Target, the transcriptional repressor CtsR from Syntrophomonadaceae (possibly one domain of it): MKSLADKIEEYIKVLIERSESKTLELQRTELAETFNCVPSQITYVLATRFTPEEGFVIESRRGGKGYVRIRRIKGSGLVKKIRYSQAEACDWVDALIQQGLLNGREARLIGALIDNQVLGQLGEQADVIRARMLEAIIQWLRSEN

Starting design, a 68-residue minibinder: DEEEEEEDERLIEEFLKSEEGREIYEEFRKWFKLAMKAIREAGIILSEEESEKLFRLAFVNLIRQLKQ

The predicted pose of the binder on its target:
């Protein structure tokens, strides 16, 4: 059985996927009317189902009336986690080498950039930054090839 | 530490004496720019001095890996 939250989530995701920019601007009150619920239920769904971990960024606009902007994070499809430890990143690199998507030189360059001796200088966000770096590099490599 | 910084500088200077070393340096600079974009997007703002220190640390790591 689909919950109300599941129905709201599915509806929003369909609208985002159909949009050209993978972005949806919505009014919480308007969506609440569509589902015959209160705006706080919409806020709950956005906070729990549309997180960066689920592949979305919510950009709130000041100005009242519950306007929000939801954007699907554009990705390569190859970086699947929002956090990578050094060990996890090494496993990721090895897997991509086996798939022919990275070569040994590229792996060494990536390895030098993501190393804890470098990213540990950045504190608690090192694993998040490592994931973002992997995504940026692989997107660049695929656009060049 | 001044002693470590001098050793790192010597490693870099020695590596850059060859054309191959200079080519790798230029390539790694391009990759580092992508890394800096990721850092900035995570909300971390680094000064030019901090960014250069980070680059040197990463490049020394690369040099040492290539020697193995």
């Amino acid at each position: 059985m689909k919950s109300l939250a599941d129905k709201i989530e599915e509806y929003i995701k369909v609208l985002i996927e159909r949009s050209e920019s993978k972005t949806l601007e919505l009014q919480r009150t308007e969506l609440a009317e569509t589902f015959n619920c209160v705006p706080s239920q919409i806020t709950y769904v956005l906070a729990t189902r549309f997180t960066p971990e689920e592949g979305f960024v919510i950009e709130s606009r000041r100005g009242g009336k519950g306007y929000v902007r939801i954007r699907r994070i554009k990705g390569s499809g190859l970086v699947k986690k929002i956090r990578y430890s050094q060990a996890e990143a090494c496993d990721w690199v090895d897997a991509l080498i086996q798939q022919g998507l990275l070569n040994g030189r590229e792996a060494r360059l990536i390895g030098a950039l993501i190393d804890n001796q470098v990213l540990g200088q950045l504190g608690e966000q090192a694993d998040v930054i490592r994931a973002r770096m992997l995504e940026a590099i692989i997107q660049w490599l695929r656009s060049e090839n | 530490d001044e002693e470590e910084e001098e050793e790192d500088e010597r490693l870099i200077e020695e590596f850059l004496k060859s054309e191959e070393g200079r080519e790798i340096y230029e390539e790694f600079r391009k990759w580092f720019k992508l890394a800096m974009k990721a850092i900035r997007e995570a909300g971390i703002i680094l000064s030019e001095e901090e960014s250069e220190k980070l680059f040197r640390l990463a490049f020394v790591n690369l040099i040492r890996q290539l020697k193995q």

The site is a mostly helical surface running from about Arg105 to Trp140 of the target. It combines nonpolar side chains, including Leu109, Leu113, Val118 and Met133, with polar ones such as Asp115, Gln121 and Arg132. The binder meets it with helices 2 and 3 and the loop between them. Any residue numbered above 68 belongs to the target. All structures and binding effects described here are computed, and none is measured.

## Step 1: F28W and E41Q

In binder helix 2, Phe28 rests against Leu109, Ala112 and Leu113, while Glu41 grazes Arg132. If F28W and E41Q are engineered into this binder, the target is predicted to find it a looser partner. Trp28 keeps both leucines but loses Ala112, Gln41 makes no lasting contact, and binder Trp31 slips off Leu113. The larger ring may crowd this patch, although the two swaps cannot be separated.

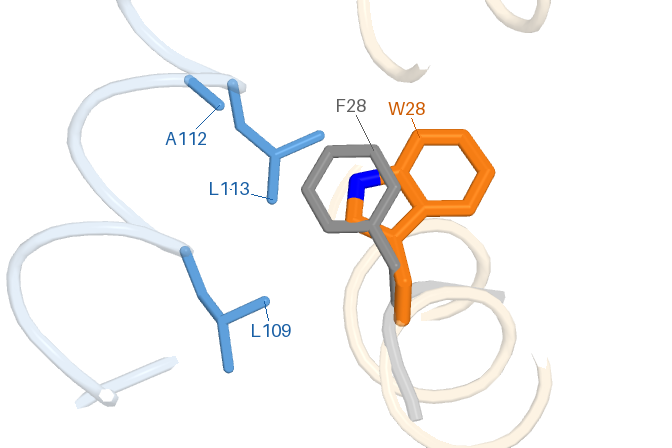
F28W beside target Leu109, Ala112 and Leu113, with the old side chain gray, the new one orange and target residues blue. In every panel, a dashed line is a polar contact in that particular model; the text goes by what most predictions agree on, which may be fewer bonds.

## Step 2: E41W and A58M

Binder Glu41 lies at the edge of Arg132, and Ala58 in helix 3 touches Val118. With E41W and A58M, predicted affinity falls. Trp41 reaches the target's Pro52 and Arg132, and Met58 adds Leu113, but binder Phe28 leaves Ala112 and Leu57 leaves Val118. The added bulk may ease the helices away from their existing contacts.

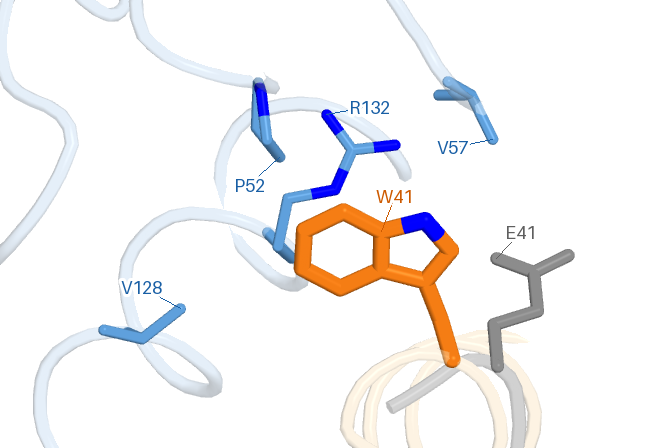
E41W with target Pro52, Val57, Val128 and Arg132.

## Step 3: L54D and Q65T

In binder helix 3, Leu54 lies against Val118 and Gln121, and Gln65 has a backbone hydrogen bond with Arg108. The L54D/Q65T variant probably binds much less strongly. No reliable bound arrangement emerges. The cost of placing a carboxylate against nonpolar Val118 is a plausible cause, though Thr65 may contribute.

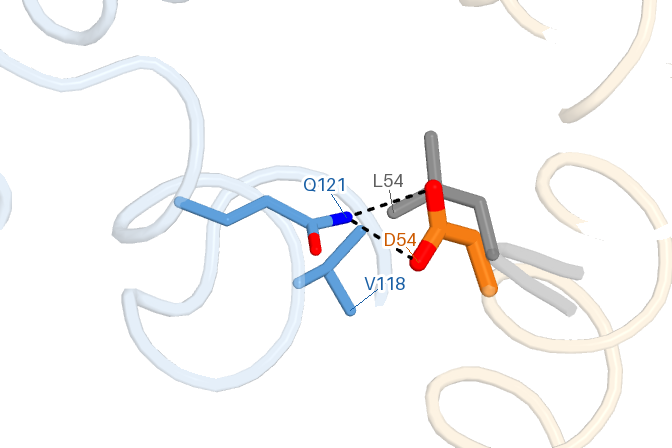
L54D with target Val118 and Gln121.

## Step 4: L16E

Leu16 sits in binder helix 1 and has no persistent contact with the target. For variant L16E, computed affinity roughly matches that of the working design, and the swap is not kept. Glu16 also stays clear of the target, which probably explains the tolerance. Elsewhere, binder Asn61 gains a hydrogen bond to Asp115 as Gln65 loses its bond to Arg108.

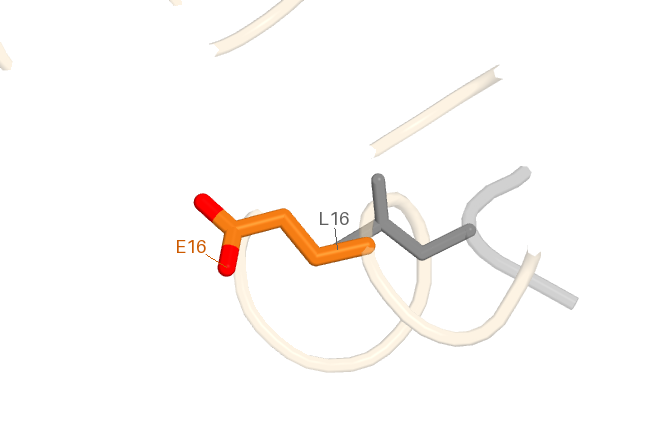
L16E, with no target residue near enough to draw.

## Step 5: A35K and Q65M

Binder Ala35, in helix 2, touches Met133, and Gln65 has its backbone bond with Arg108. For A35K with Q65M, the predicted call is much worse. The binder cannot be placed on the target with confidence. Lysine would bring a charge into nonpolar surroundings, a likely penalty that cannot be distinguished here from any effect of Met65.

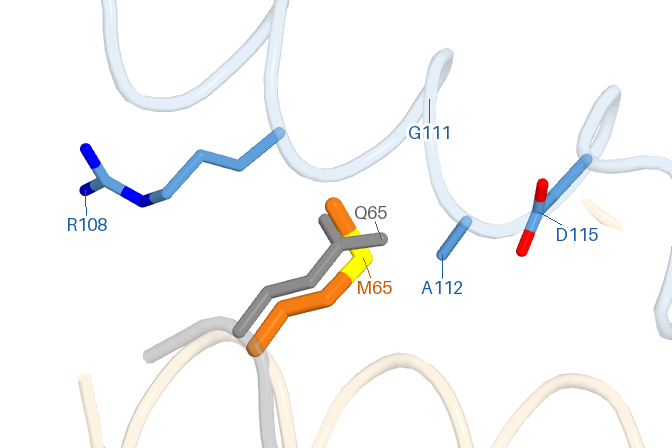
Q65M with target Arg108, Gly111, Ala112 and Asp115.

## Step 6: F32M and L62T

Phe32 in binder helix 2 contacts Leu113, and Leu62 in helix 3 covers Leu109 and Ala112. If F32M and L62T are introduced, the target is expected to hold the binder more loosely. Both new side chains only brush their partners, binder Phe28 loses Leu109 and Ala112, and Glu27 comes near the like charge of Glu106. Together the swaps appear to leave the nonpolar patch underfilled.

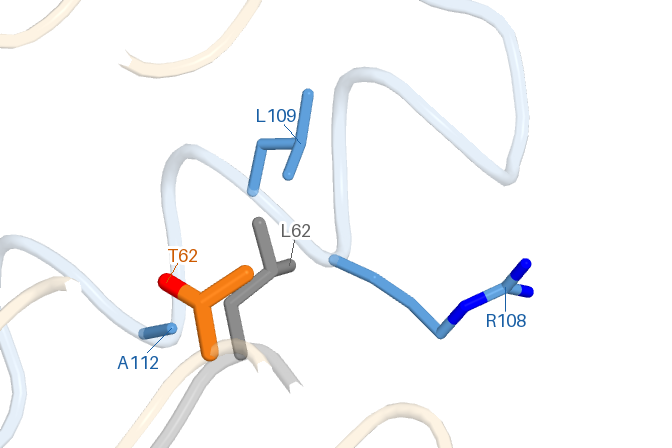
L62T with target Arg108, Leu109 and Ala112.

## Step 7: W31D

Trp31 in binder helix 2 spans Glu106, Leu109, Ile110, Leu113, Ile137, Trp140 and Leu141. Through W31D alone, predicted affinity falls sharply. The modelling yields no trustworthy complex. Aspartate cannot cover the surface that an indole ring does, and it would put negative charge among hydrophobic residues and near Glu106. Trp31 thus appears to be an anchor.

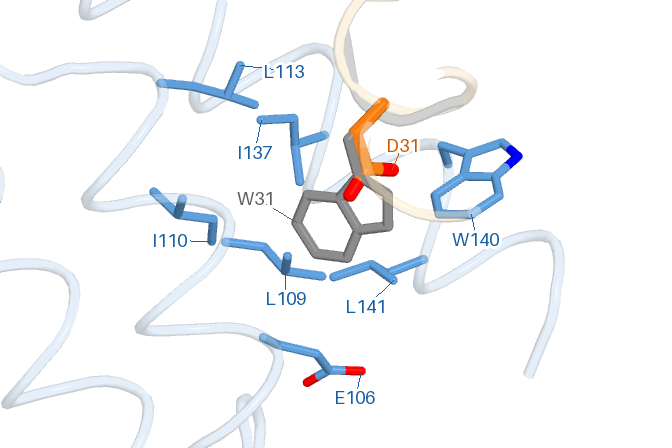
W31D, laid onto the earlier design's pose, with target residues including Glu106, Leu109, Leu113 and Trp140.

## Step 8: L54N

Binder Leu54 contacts Val118 and Gln121. The L54N variant probably binds far less strongly. Asn54 still touches Val118 but loses Gln121, and in helix 2 Leu34 leaves Ile137 and Ala38 leaves Met133. Because this swap stands alone, it shows that even a neutral polar group of similar size is a poor substitute, presumably because the position needs hydrophobic surface.

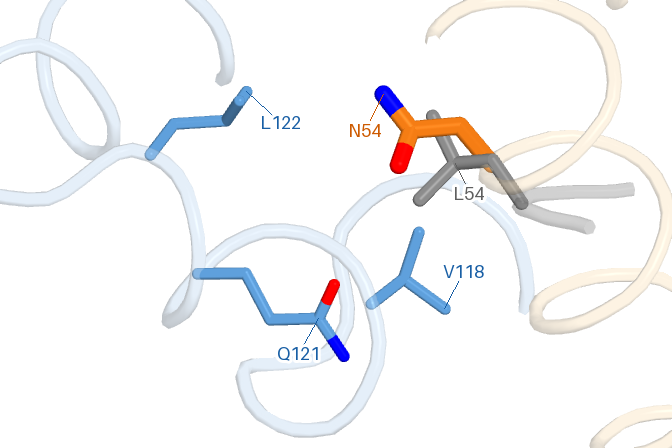
L54N with target Val118, Gln121 and Leu122.

## Step 9: A58E

The methyl group of binder Ala58 sits against Val118. For variant A58E, computed affinity is greatly decreased relative to the working design. No dependable binding geometry is found. Glutamate is both longer and charged, and it probably finds neither room nor compensation for lost water in this close, largely nonpolar space.

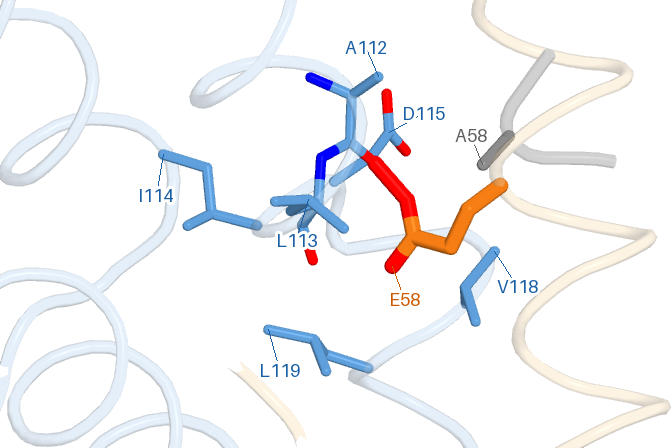
A58E with target residues including Ala112, Leu113, Asp115 and Val118.

## Step 10: L34M and L54S

Leu34 in binder helix 2 touches Ile137 and Trp140, while Leu54 meets Val118 and Gln121. The predicted call on L34M with L54S is much worse. Met34 retains only Trp140, and Ser54 hydrogen-bonds to Gln121 but gives up Val118. Met34 may share the blame, yet the result fits the earlier polar swaps at position 54 and suggests that a hydrogen bond does not repay the lost packing.

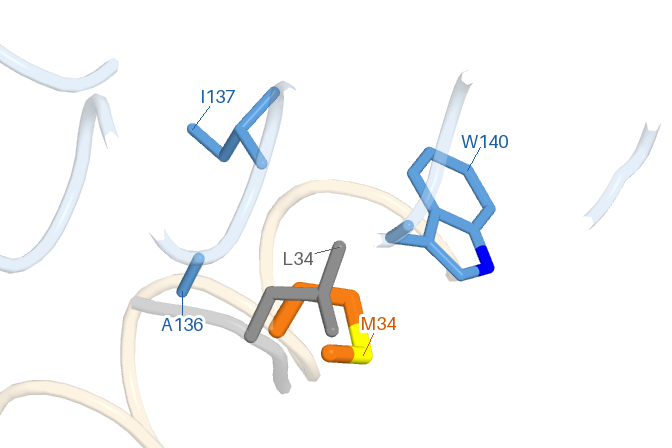
L34M with target Ala136, Ile137 and Trp140.

## Step 11: K30F

Lys30 in binder helix 2 makes no sustained contact with the target. If K30F is engineered into the binder, the target is predicted to find it a tighter partner, and the variant becomes the working design. Phe30 settles against Trp140. Pairing these aromatic rings probably extends the hydrophobic interface, outweighing the contacts that binder Phe28 loses with Ala112 and Trp31 with Leu113.

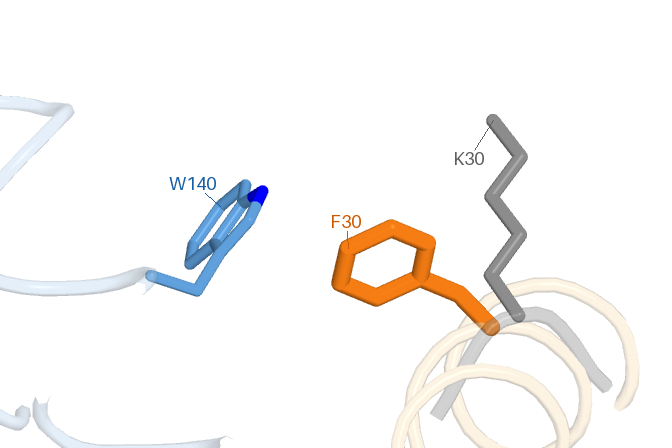
K30F with target Trp140.

## Step 12: F30K and L57P

Binder Phe30 leans on Trp140, and Leu57 in helix 3 touches Val118 and Gln121. With F30K and L57P, modelled affinity drops steeply. Lys30 lets go of Trp140, Pro57 only skims Gln117, Val118 and Gln121, and binder Asn61 loses its hydrogen bond to the Ala112 backbone. The first swap undoes the previous gain, and proline, which lacks a backbone NH, probably disturbs the helix as well.

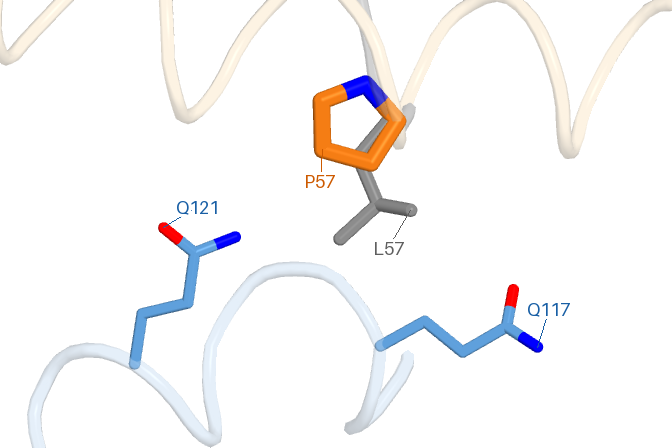
L57P with target Gln117 and Gln121, the old binder laid onto the new pose.

## Step 13: F30R and A58I

Binder Phe30 contacts Trp140, and Ala58 contacts Val118. The F30R/A58I variant probably binds much less strongly. Its position on the target is too uncertain to assign contacts. Removing the phenyl ring may cost affinity, and branched isoleucine may be too bulky at position 58. Every larger residue tried there accompanies a predicted loss, though only glutamate is tested alone.

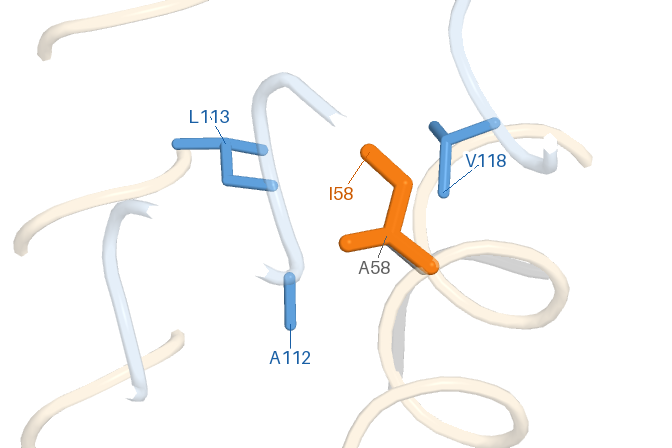
A58I, laid onto the earlier design's pose, with target Ala112, Leu113 and Val118.

## Step 14: E41S and L57I

Binder Glu41 has no stable partner in the working design, and Leu57 touches Val118 and Gln121. For variant E41S/L57I, predicted affinity is increased, and both swaps are carried forward. Ser41 forms hydrogen bonds with Arg132, including one involving backbone, while Ile57 keeps only Gln121. Binder Ala38 gains contact with Arg132 and Met133. The small serine may let helix 2 sit closer, but neither swap can be credited alone.

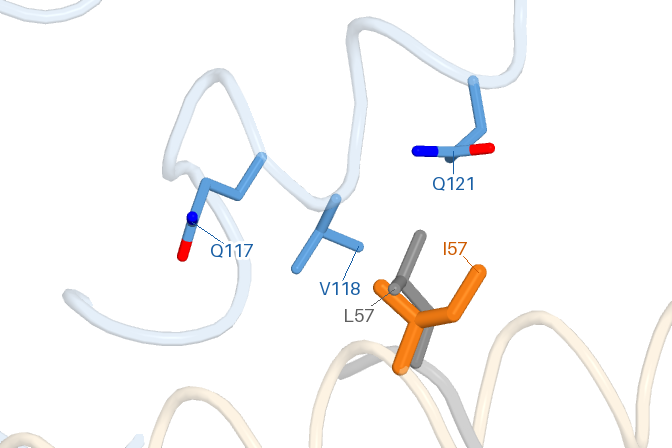
L57I with target Gln117, Val118 and Gln121.

## Step 15: A35K and A42Q

Binder Ala35 touches Met133, and Ala42 lies just within reach of Gln125, Val128, Ile129 and Arg132. For A35K with A42Q, the computed call is much worse. Lys35 extends to Leu113, Leu119 and Met133, Gln42 rests on Val128, and binder Ser41 loses its backbone bond with Arg132. Burying lysine's charge in a hydrophobic pocket would explain both this result and step 5, although each includes a second swap.

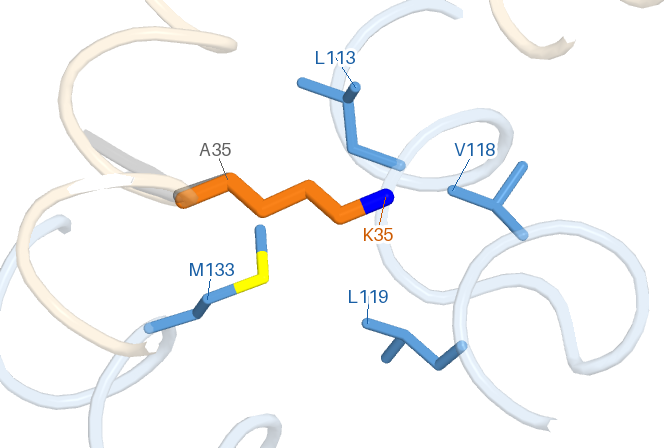
A35K with target Leu113, Val118, Leu119 and Met133.

## Step 16: A35L and N61H

Binder Ala35 contacts Met133, while Asn61 in helix 3 touches Gln117 and hydrogen-bonds to Asp115 and the Ala112 backbone. If A35L and N61H are built in, the target is expected to hold the binder more tightly, and this becomes the working design. Leu35 reaches Leu113, Leu119 and Met133, the same pocket as lysine but without the charge. His61 keeps the Asp115 bond and lies against Ala112, Gln117 and Val118, and binder Glu20 gains a salt bridge to Arg105. Filling the pocket is a plausible source of the gain, though histidine may also help.

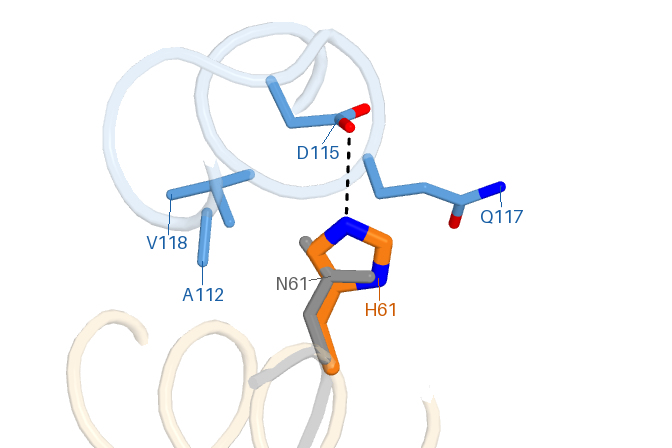
N61H with target Ala112, Asp115, Gln117 and Val118.

## Step 17: S41E and H61N

Binder Ser41 hydrogen-bonds to Arg132, and His61 bonds to Asp115 while touching Ala112, Gln117 and Val118. Through S41E and H61N both starting residues return, and predicted affinity holds about steady, so the working design stays. Glu41 rests against Arg132, and Asn61 bonds to Asp115 and the Ala112 backbone. Unless the reversions offset each other, neither Ser41 nor His61 is essential, which points indirectly to Leu35 in step 16 and leaves the gain in step 14 poorly explained.

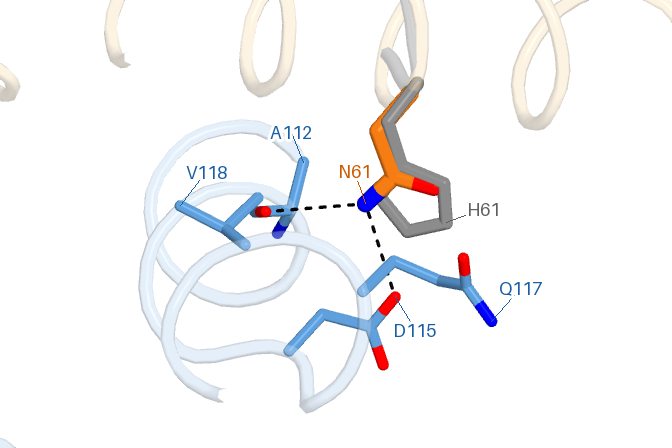
H61N with target Ala112, Asp115, Gln117 and Val118.

## Step 18: A38Y

Ala38 in binder helix 2 fits against Arg132 and Met133. The A38Y variant probably binds far less strongly. Tyr38 touches Arg132 and Ala136 and hydrogen-bonds to Gln139, but it loses Met133, and binder Trp31 separates from Glu106 and Leu109. The ring seems to act as a wedge, gaining local contacts while displacing the anchor.

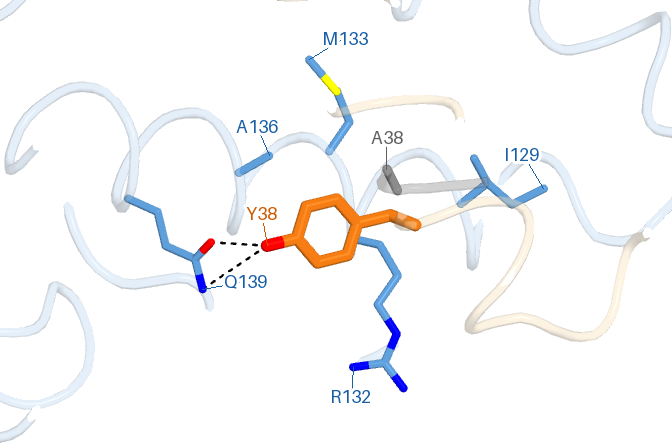
A38Y with target Ile129, Arg132, Met133, Ala136 and Gln139.

## Step 19: I39S and A42L

Binder Ile39, in helix 2, contacts Leu122 and Ile129, and Ala42 lightly brushes Val128, Ile129 and Arg132. For variant I39S/A42L, computed affinity is about level with the working design, and the swaps are not adopted. Ser39 all but loses its partners, whereas Leu42 makes fuller contact with its own. Packing gained at one position may offset packing lost at the other.

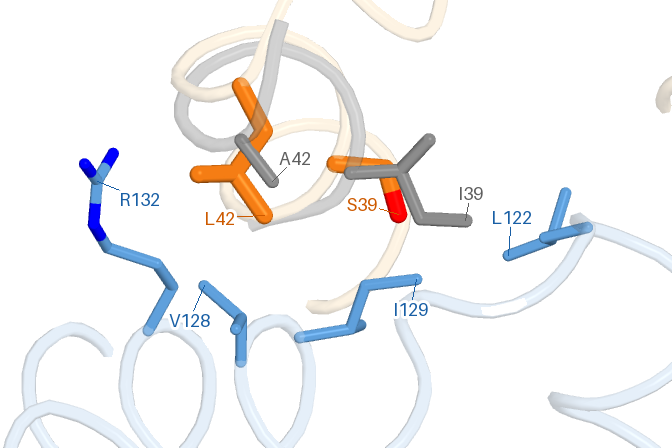
A42L and I39S with target Leu122, Val128, Ile129 and Arg132.

## The resulting design

The best design is that of step 16, which carries K30F, A35L, E41S, L57I and N61H. It is predicted to bind far better than the starting design, and its interface is modelled with confidence.

Final sequence: DEEEEEEDERLIEEFLKSEEGREIYEEFRFWFKLLMKAIRSAGIILSEEESEKLFRIAFVHLIRQLKQ

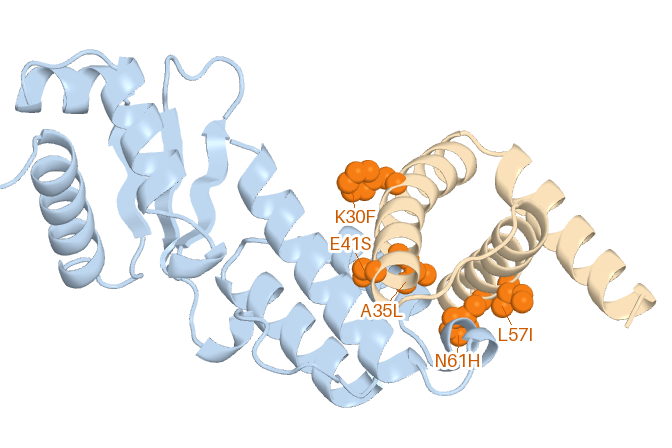
The whole final complex, with the target pale blue, the binder pale orange and the side chains that differ from the start as orange spheres.

## What this target wants

The predictions favor a continuous hydrophobic face across binder helices 2 and 3. Its clearest requirements are Trp31 against Leu109, Ile110 and Trp140, and a nonpolar residue such as Leu54 against Val118. Phe30 on Trp140 gives a predicted gain by itself. Paired swaps also support leucine at position 35, in the pocket of Leu113, Leu119 and Met133, and retaining Phe28, Phe32 and Leu62 over Leu109, Ala112 and Leu113.

Small side chains are favored where the helices approach the target closely, with Ala38 at Arg132 and Met133, and Ala58 at Val118. The rim appears more permissive: Ser41 with His61 serves about as well as Glu41 with Asn61, and hydrophobic bulk may be traded between positions 39 and 42. Binder Glu20 and Glu27 complement Arg105 in the final model, though neither is tested.

The predictions argue against charge at binder positions 31, 35 and 58, polar residues at 54, bulk at 38 and probably 58, and proline within helix 3. A new contact or hydrogen bond is unlikely to help if it comes at the expense of the hydrophobic core.